# Reshaping a nanobody against a Vibrio peptidyl-prolyl cis-trans isomerase

Target sequence: MKVHYHGELLDGTVFDSSVERGEPISFGLNQVIKGWQEGVQLMVVGEKTRFYIPSNLGYGKNGTGPIPPSAVLIFDVELLAIE

Starting nanobody: QVQLVESGGGLVQAGGSLRLSCAASGITLDYYLPGWYRQAPGKERELVAGIRSILGLLYYADSVKGRFTISRDNAKNTVYLQMNSLKPEDTAVYYCAARSYTKRNLDYWGQGTQVTVSS

Predicted structure:
């Protein structure tokens, strides 16, 4: 699957954005966090969807890098292609 | 005062292995997307391997897939490139780089380390 995405915390902090970097990503569903696996598999090409991902489907109590512990994640995802 | 310092390069025979290391100071690599680039004489610098998103997704150039592995150790603030089954075509200066999760441009570069693969 190939997407553009934009990720924010609930306070509006952008923690990652393929849109702002200017290049999409490609991935297999088994390579991403559970919240993406559950949401993105239901999308069709050309769809744009906002996901609210609770921490247990994201990075949990530990977080990672710019994502603090127990964070809810907001992802805007645009499905560009199924590869 | 940010530095990325590559090490582990050198001369190796075809079919051999090397592990490159990139130690960071002045930044915490967990907050960045590290990558390895290479530049052979007379050629443009190319991305060889990179960590491409917070999701941990990896990129490899077609010429190195199955032979090279990028990894990082956040406790050591270091990113690695394991290079196996080396070919003379892999001869280049290898650069470590780090980019922001939200910026188009790379924020930081290392000075490079030479890898030479003899036949």
């Amino acid at each position: 699957m190939k997407v553009h995405y934009h990720g924010e915390l609930l306070d509006g902090t952008v923690f990652d954005s393929s849109v702002e970097r200017g290049e999409p990503i490609s991935f297999g569903l088994n390579q991403v966090i559970k919240g993406w696996q559950e949401g993105v598999q239901l999308m069709v090409v050309g769809e744009k969807t906002r996901f609210y991902i609770p921490s247990n489907l994201g990075y949990g109590k530990n977080g990672t890098g710019p994502i603090p512990p127990s964070a809810v994640l907001i992802f805007d995802v645009e499905l560009l292609a199924i590869e | 005062q940010v530095q990325l310092v590559e090490s582990g390069g050198g001369l190796v025979q075809a079919g051999g292995s090397l592990r490159l290391s990139c130690a960071a100071s002045g930044i915490t690599l967990d907050y960045y997307l590290p990558g390895w680039y290479r530049q052979a004489p007379g050629k443009e610098r190319e991305l060889v391997a990179g960590i491409r998103s917070i999701l941990g997704l990896l990129y490899y150039a077609d010429s190195v897939k199955g032979r090279f592995t990028i990894s990082r150790d956040n406790a050591k603030n270091t990113v690695y490139l394991q290079m196996n089954s080396l070919k003379p075509e892999d001869t280049a200066v290898y650069y470590c780089a780090a980019r922001s999760y939200t910026k188009r441009n790379l924020d930081y570069w290392g000075q490079g380390t030479q890898v030479t693969v003899s036949s």

The site on the isomerase combines a hydrophobic pocket (Ile25, Phe27, Val32, Ile33, Trp36), a charged stretch (Asp16, Arg21, Glu23) and a loop from Thr64 to Ile67. Residues are numbered sequentially along each chain, without an antibody numbering scheme.

Nothing here is measured: all structures and binding effects are model predictions. Each variant is compared with the parent sequence, the best design up to that point.

## 1. L57V + R99G

Binder Leu57 contacts target Ile25, Phe27, Gln31 and Val32. Binder Arg99 pairs with target Glu23 but lies against the like-charged Arg21. How well does this variant bind?

Result: Probably better, and it becomes the parent sequence. Val57 keeps target Ile25 and Phe27, binder Leu55 picks up Val32, and Gly99 makes no lasting contact. Relieved repulsion may outweigh the lost salt bridge, though neither substitution is isolated.

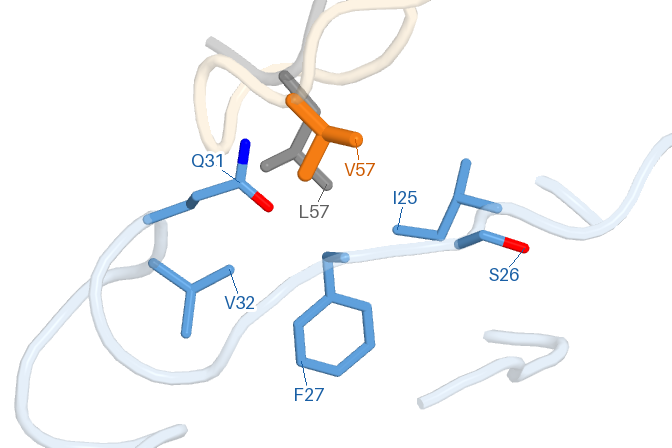
L57V near target Ile25, Phe27 and Val32, with the old side chain gray, the new one orange and target residues blue. The close-ups each come from a single predicted structure, whose polar contacts are dashed; the description keeps to bonds found in a majority of the models.

## 2. K103R

Binder Lys103 grazes target Glu20 and Arg21. Does arginine hurt or help?

Result: Neither, by prediction. Arg103 only brushes target Arg21, and binder Thr102 loses target Val14. Keeping the charge at the interface's edge apparently changes little.

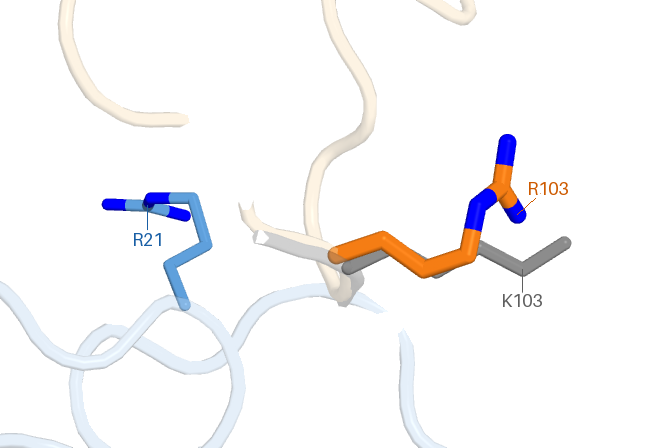
K103R beside target Arg21.

## 3. Y31Q + K103R

Binder Tyr31 rests on target Gly65 and Pro66 and hydrogen-bonds to the Gly65 backbone, while binder Lys103 is peripheral. Is this variant the better binder?

Result: No, it is predicted comparable. Gln31 keeps the bond but leaves target Pro66, binder Asp30 loses its bond to Gly65, and binder Ile54 gains target Tyr59. The ring seems dispensable.

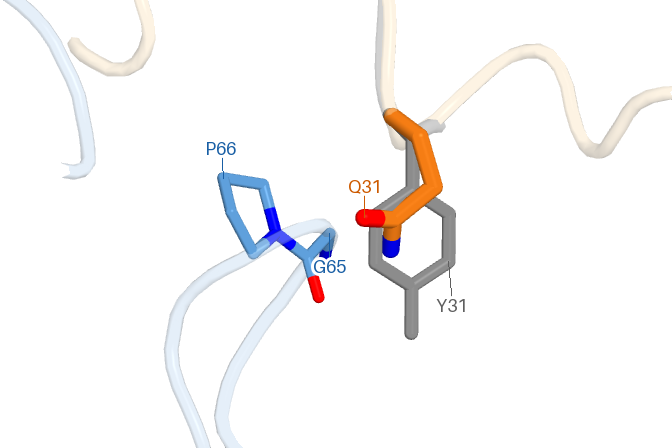
Y31Q with target Gly65 and Pro66.

## 4. Y31F + K103R

This variant removes the hydroxyl from binder Tyr31, which bonds to target Gly65, and again replaces the peripheral Lys103. Gain, loss or neutral?

Result: Neutral, as modelled. Phe31 still covers target Gly65 and Pro66 without the hydrogen bond, and Arg103 remains marginal.

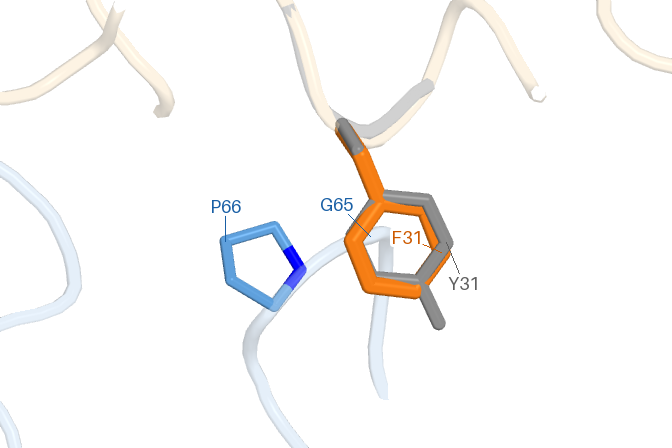
Y31F with target Gly65 and Pro66.

## 5. Y31D + S53T

Binder Tyr31 lies on the target's Gly65 loop, and binder Ser53 lightly touches target Tyr5, Asp16, Arg21 and Ile25. How does binding fare?

Result: It is probably weaker. Asp31 keeps only packing on target Gly65, while Thr53 presses on Tyr5 and Ile25. Binder Arg104 gains a bond to target Gly22, but Arg52 loses its salt bridge to Glu23. Lost loop contacts or crowding by threonine could be responsible.

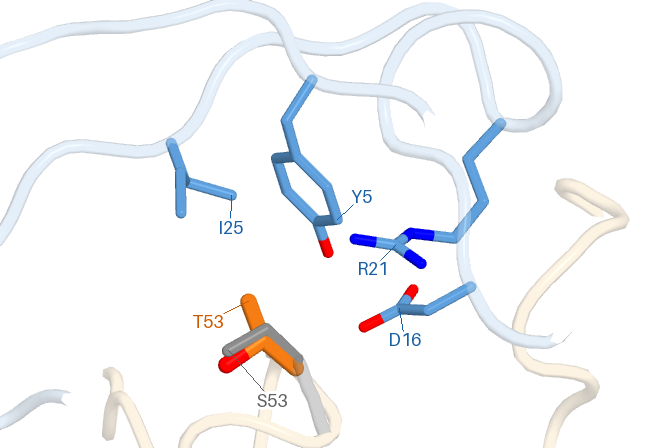
S53T among target Tyr5, Asp16, Arg21 and Ile25.

## 6. L33F + S100T

Binder Leu33 leans on target Arg21, which binder Ser100 just brushes. Does enlarging both hurt or help?

Result: It is predicted to hurt badly. Phe33 still meets target Arg21, joined by binder Arg104, and Thr100 has no stable contact. These contacts do not explain so large a drop.

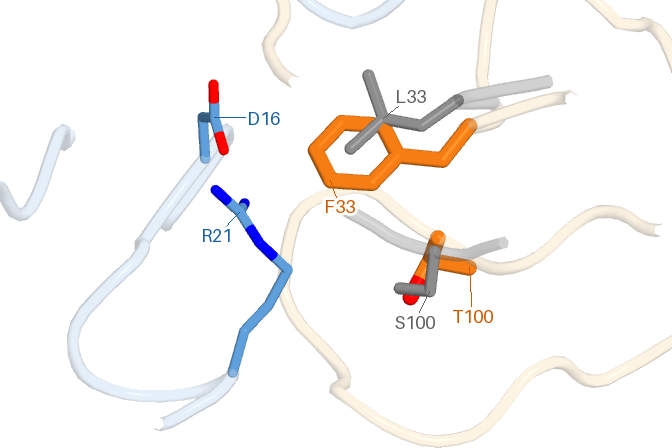
L33F + S100T near target Asp16 and Arg21.

## 7. S53W

Binder Ser53 sits loosely between target Tyr5, Asp16, Arg21 and Ile25. Does tryptophan make a better binder?

Result: No, it is predicted far worse. No reliable bound arrangement emerges, probably because the bulky indole cannot fit this recess.

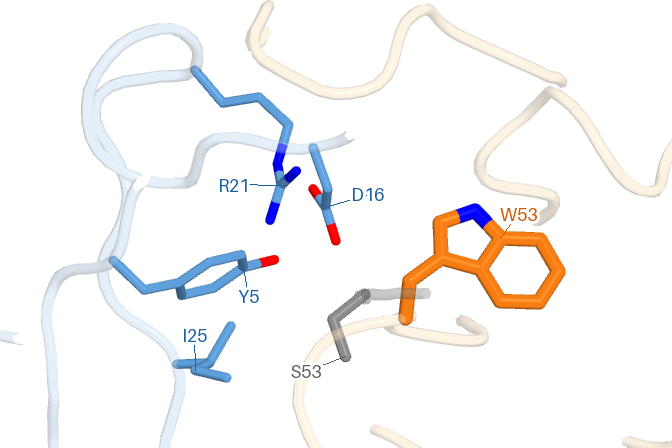
S53W laid onto the parent's pose, with target Tyr5, Asp16, Arg21 and Ile25.

## 8. Y31F

Binder Tyr31, which covers target Gly65 and Pro66, now changes alone. Is that a gain, a loss or neutral?

Result: The prediction is neutral. Phe31 keeps the packing and gives up the hydrogen bond, suggesting that the hydroxyl adds little.

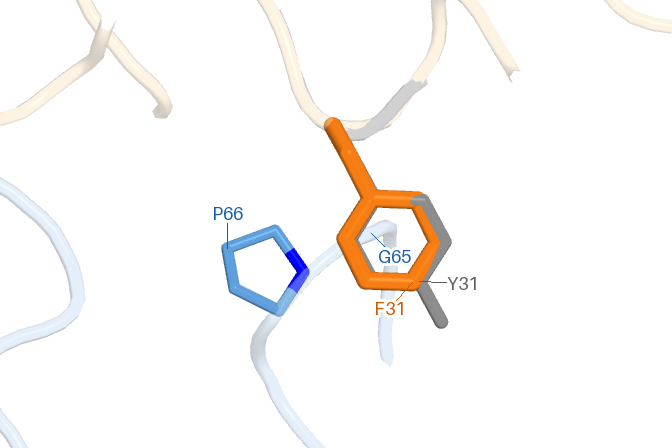
Y31F beside target Gly65 and Pro66.

## 9. V57E

Binder Val57 sits against target Ile25 and Phe27. How well does the glutamate variant bind?

Result: Probably less well. Glu57 trades target Phe27 for Ser26, although binder Ile54 gains Tyr59. A carboxylate likely pays to shed water on this nonpolar surface.

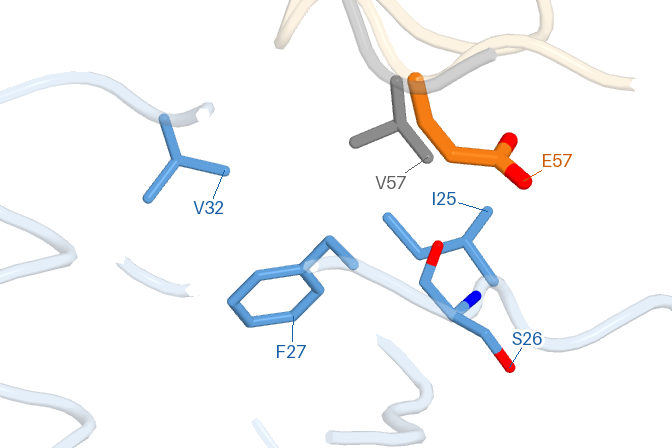
V57E near target Ile25, Ser26 and Phe27.

## 10. G99E

Binder Gly99 has no persistent target contact. Does glutamate hurt or help?

Result: It is expected to help, and this variant becomes the parent sequence. Glu99 has no persistent contact either, so the cause is uncertain. Longer-range attraction to target Arg21 or a steadier CDR3 loop are possibilities.

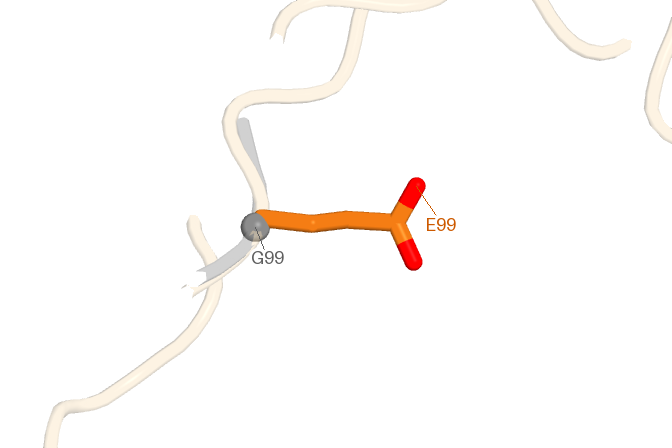
G99E, with no target residue close enough to draw.

## 11. R52E + L55I

Binder Arg52 forms a salt bridge with target Glu23 and a backbone hydrogen bond with Arg21. Binder Leu55 contacts target Val32, Ile33 and Trp36. Is this the better binder?

Result: No, it is predicted much worse. Ile55 adds target Phe75 and a backbone bond to Ile33, but Glu52 loses the salt bridge and binder Ser53 leaves Ile25. Placing a negative charge near target Glu23 is the likelier cause.

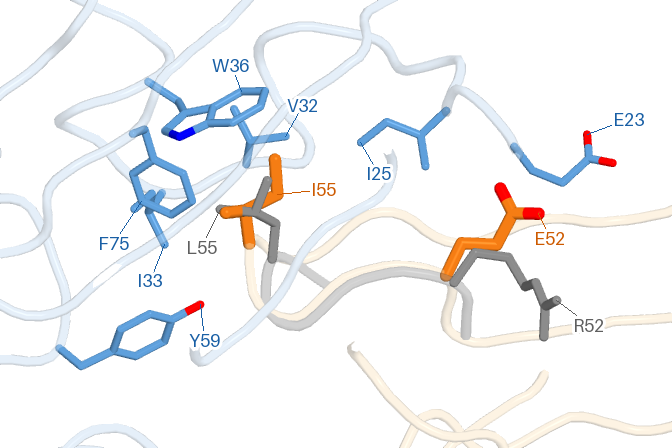
R52E + L55I with target Glu23, Ile33, Trp36 and Phe75.

## 12. R52H + V57A

Binder Arg52 pairs with target Glu23, and binder Val57 touches target Ile25 and Phe27. Gain, loss or neutral?

Result: A large predicted loss. His52 keeps only the backbone bond, Ala57 scarcely reaches the target, and binder Ser53 loses hydrogen bonds it makes in this parent to target Tyr5 and Asp16. Both shorter side chains may contribute.

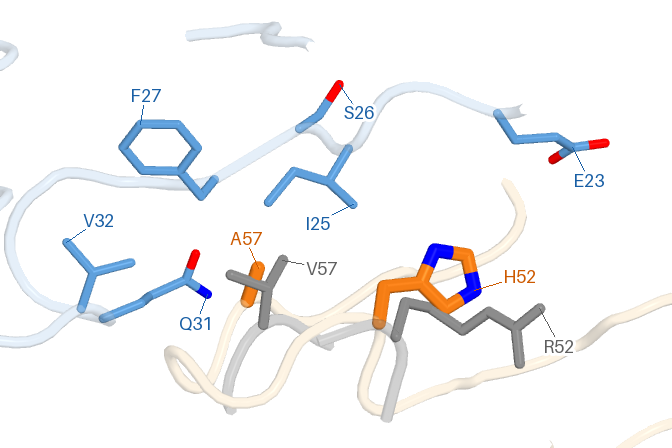
R52H + V57A near target Glu23, Ile25 and Phe27.

## 13. V57I + N105D

Binder Val57 meets target Ile25 and Phe27, whereas binder Asn105 has no regular partner. How well does this variant bind?

Result: Probably about as well as its parent. Ile57 holds only target Phe27, Asp105 stays uninvolved, and binder Ser53 loses its bond to Asp16. Another branched hydrophobic residue seems acceptable at position 57.

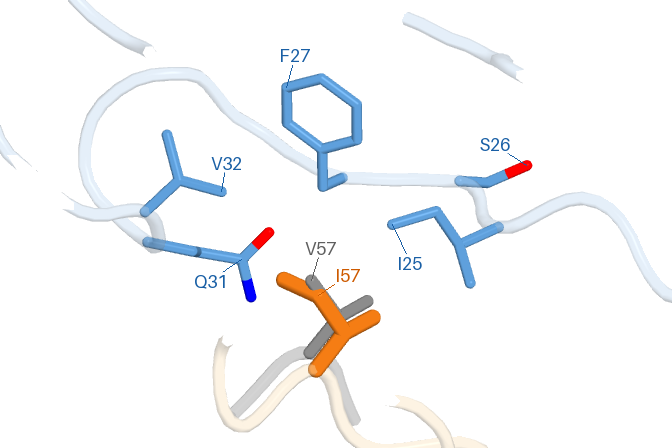
V57I near target Ile25 and Phe27.

## 14. Y31F + S53K

Binder Tyr31 bonds to target Gly65. Binder Ser53 bonds to target Tyr5 and Asp16 and touches Ile25. Do these substitutions hurt or help?

Result: They hurt severely in the prediction, leaving no dependable complex. Since Y31F alone was neutral earlier, lysine probably overfills the serine's recess.

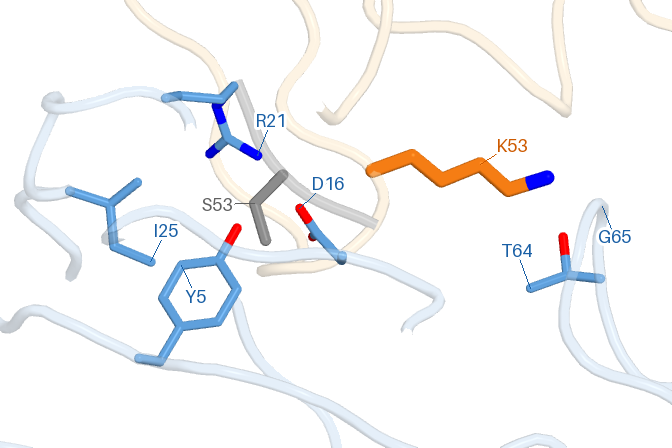
S53K laid onto the parent's pose, near target Tyr5, Asp16 and Ile25.

## 15. L33F + I54Y

Binder Leu33 contacts target Arg21. Binder Ile54 nestles among target Phe15, Asp16, Thr64, Pro66 and Ile67, with backbone hydrogen bonds involving Asp16 and Tyr59. Is this variant better?

Result: No, it is predicted far worse, and its placement on the target is uncertain. Tyrosine may be too bulky here, but L33F also appeared in an earlier steep loss.

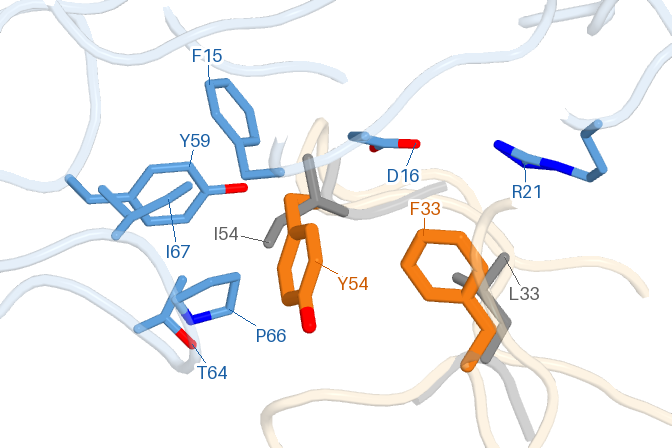
L33F + I54Y with target Phe15, Arg21, Tyr59 and Pro66.

## 16. L55F + K103R

Binder Leu55 contacts target Val32, Ile33 and Trp36, and binder Lys103 now rests on target Glu20 and Arg21. Gain, loss or neutral?

Result: A predicted gain, and both substitutions enter the parent sequence. Phe55 adds target Ile25 and Phe75, while Arg103 keeps only Arg21. Binder Ser53 loses its hydrogen bonds, and Ile54 trades packing on target Phe15 for Tyr59. As K103R was neutral earlier, fuller occupation of the hydrophobic pocket is the likely reason.

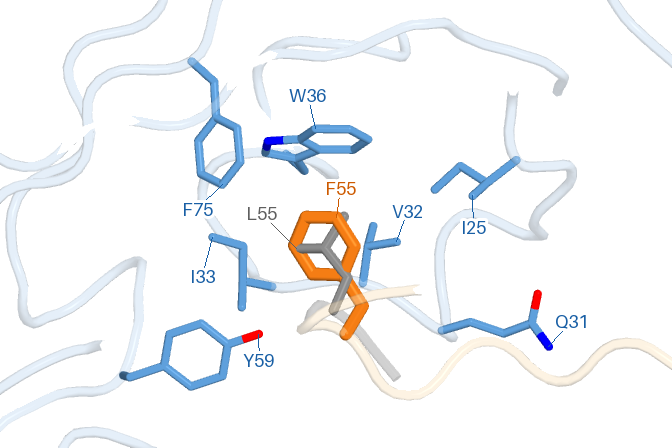
L55F among target Ile25, Val32, Ile33, Trp36 and Phe75.

## 17. R52N + F55L

Binder Arg52 pairs with target Glu23, and binder Phe55 spans the pocket from target Ile25 to Phe75. How well does this variant bind?

Result: Probably far less well. Asn52 keeps the backbone bond without the salt bridge, and Leu55 no longer reaches target Ile25 or Phe75. Both losses plausibly matter.

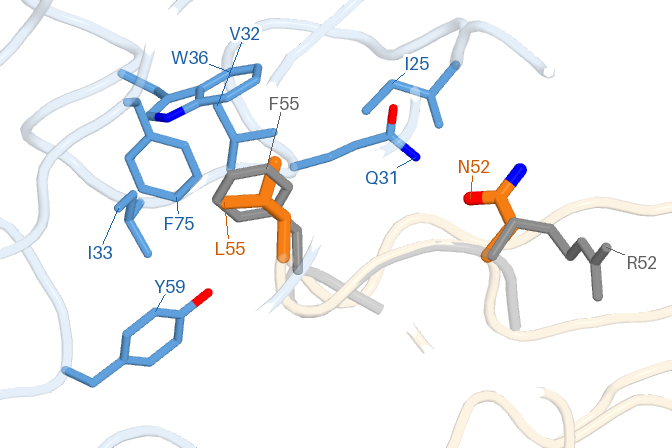
R52N + F55L, with target Ile25, Trp36 and Phe75.

## 18. I54K + R103K

Binder Ile54 contacts target Asp16, Tyr59, Thr64, Pro66 and Ile67, and binder Arg103 touches target Arg21. Does lysine at both positions hurt or help?

Result: It is predicted to hurt greatly, and no convincing pose is found. Earlier parents tolerate Lys103, so burying a charge at position 54 is the likelier problem.

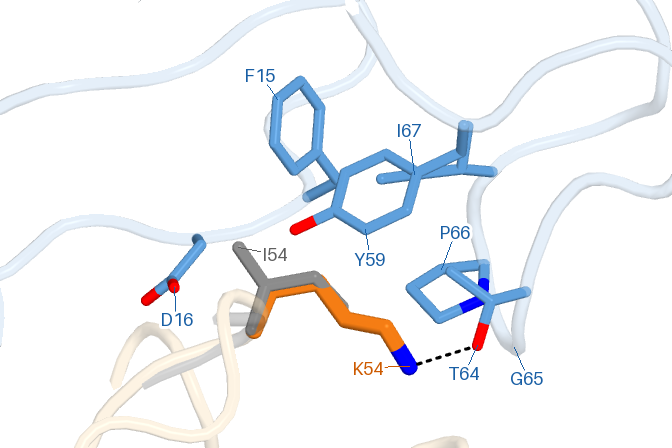
I54K near target Asp16, Tyr59, Pro66 and Ile67.

## What does this target want from a binder?

The best design is variant 16: QVQLVESGGGLVQAGGSLRLSCAASGITLDYYLPGWYRQAPGKERELVAGIRSIFGVLYYADSVKGRFTISRDNAKNTVYLQMNSLKPEDTAVYYCAAESYTRRNLDYWGQGTQVTVSS

It carries L55F + L57V + R99E + K103R relative to the start and is predicted to bind far better, with a confidently modelled interface.

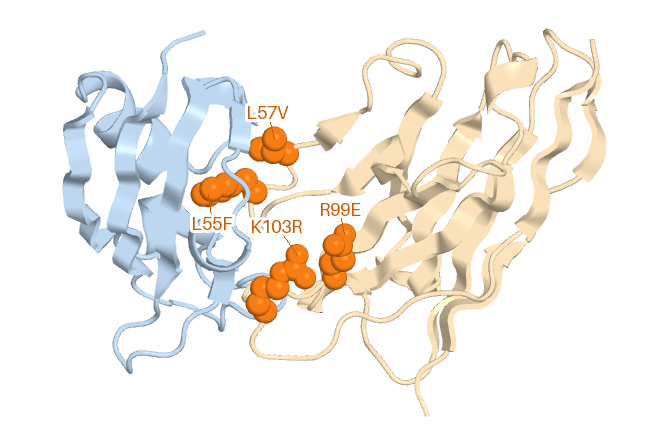
The final complex, with the target pale blue, the binder pale orange and side chains that differ from the start as orange spheres.

The predictions favor an interface built on the binder's CDR2. Arg52 supplies a long, positive side chain for target Glu23, and every variant replacing it fares far worse, though always alongside another substitution. Position 53 appears to need a small residue such as serine, and position 54 a compact hydrophobic one such as isoleucine. Phenylalanine at 55 fills the pocket by target Trp36 and Phe75, while valine or isoleucine at 57 covers Phe27.

Outside CDR2, the predictions favor glutamate at binder position 99 and retaining Leu33 against target Arg21. Binder Tyr101 and Thr102 contact the target around Asp16, but no variant tests them. Position 31 accepts tyrosine, phenylalanine or glutamine, and 103 either basic residue tried.

They argue against bulk at binder positions 53 and possibly 33, lysine or tyrosine at 54, an acid at 57, and losing the salt bridge to target Glu23 from Arg52.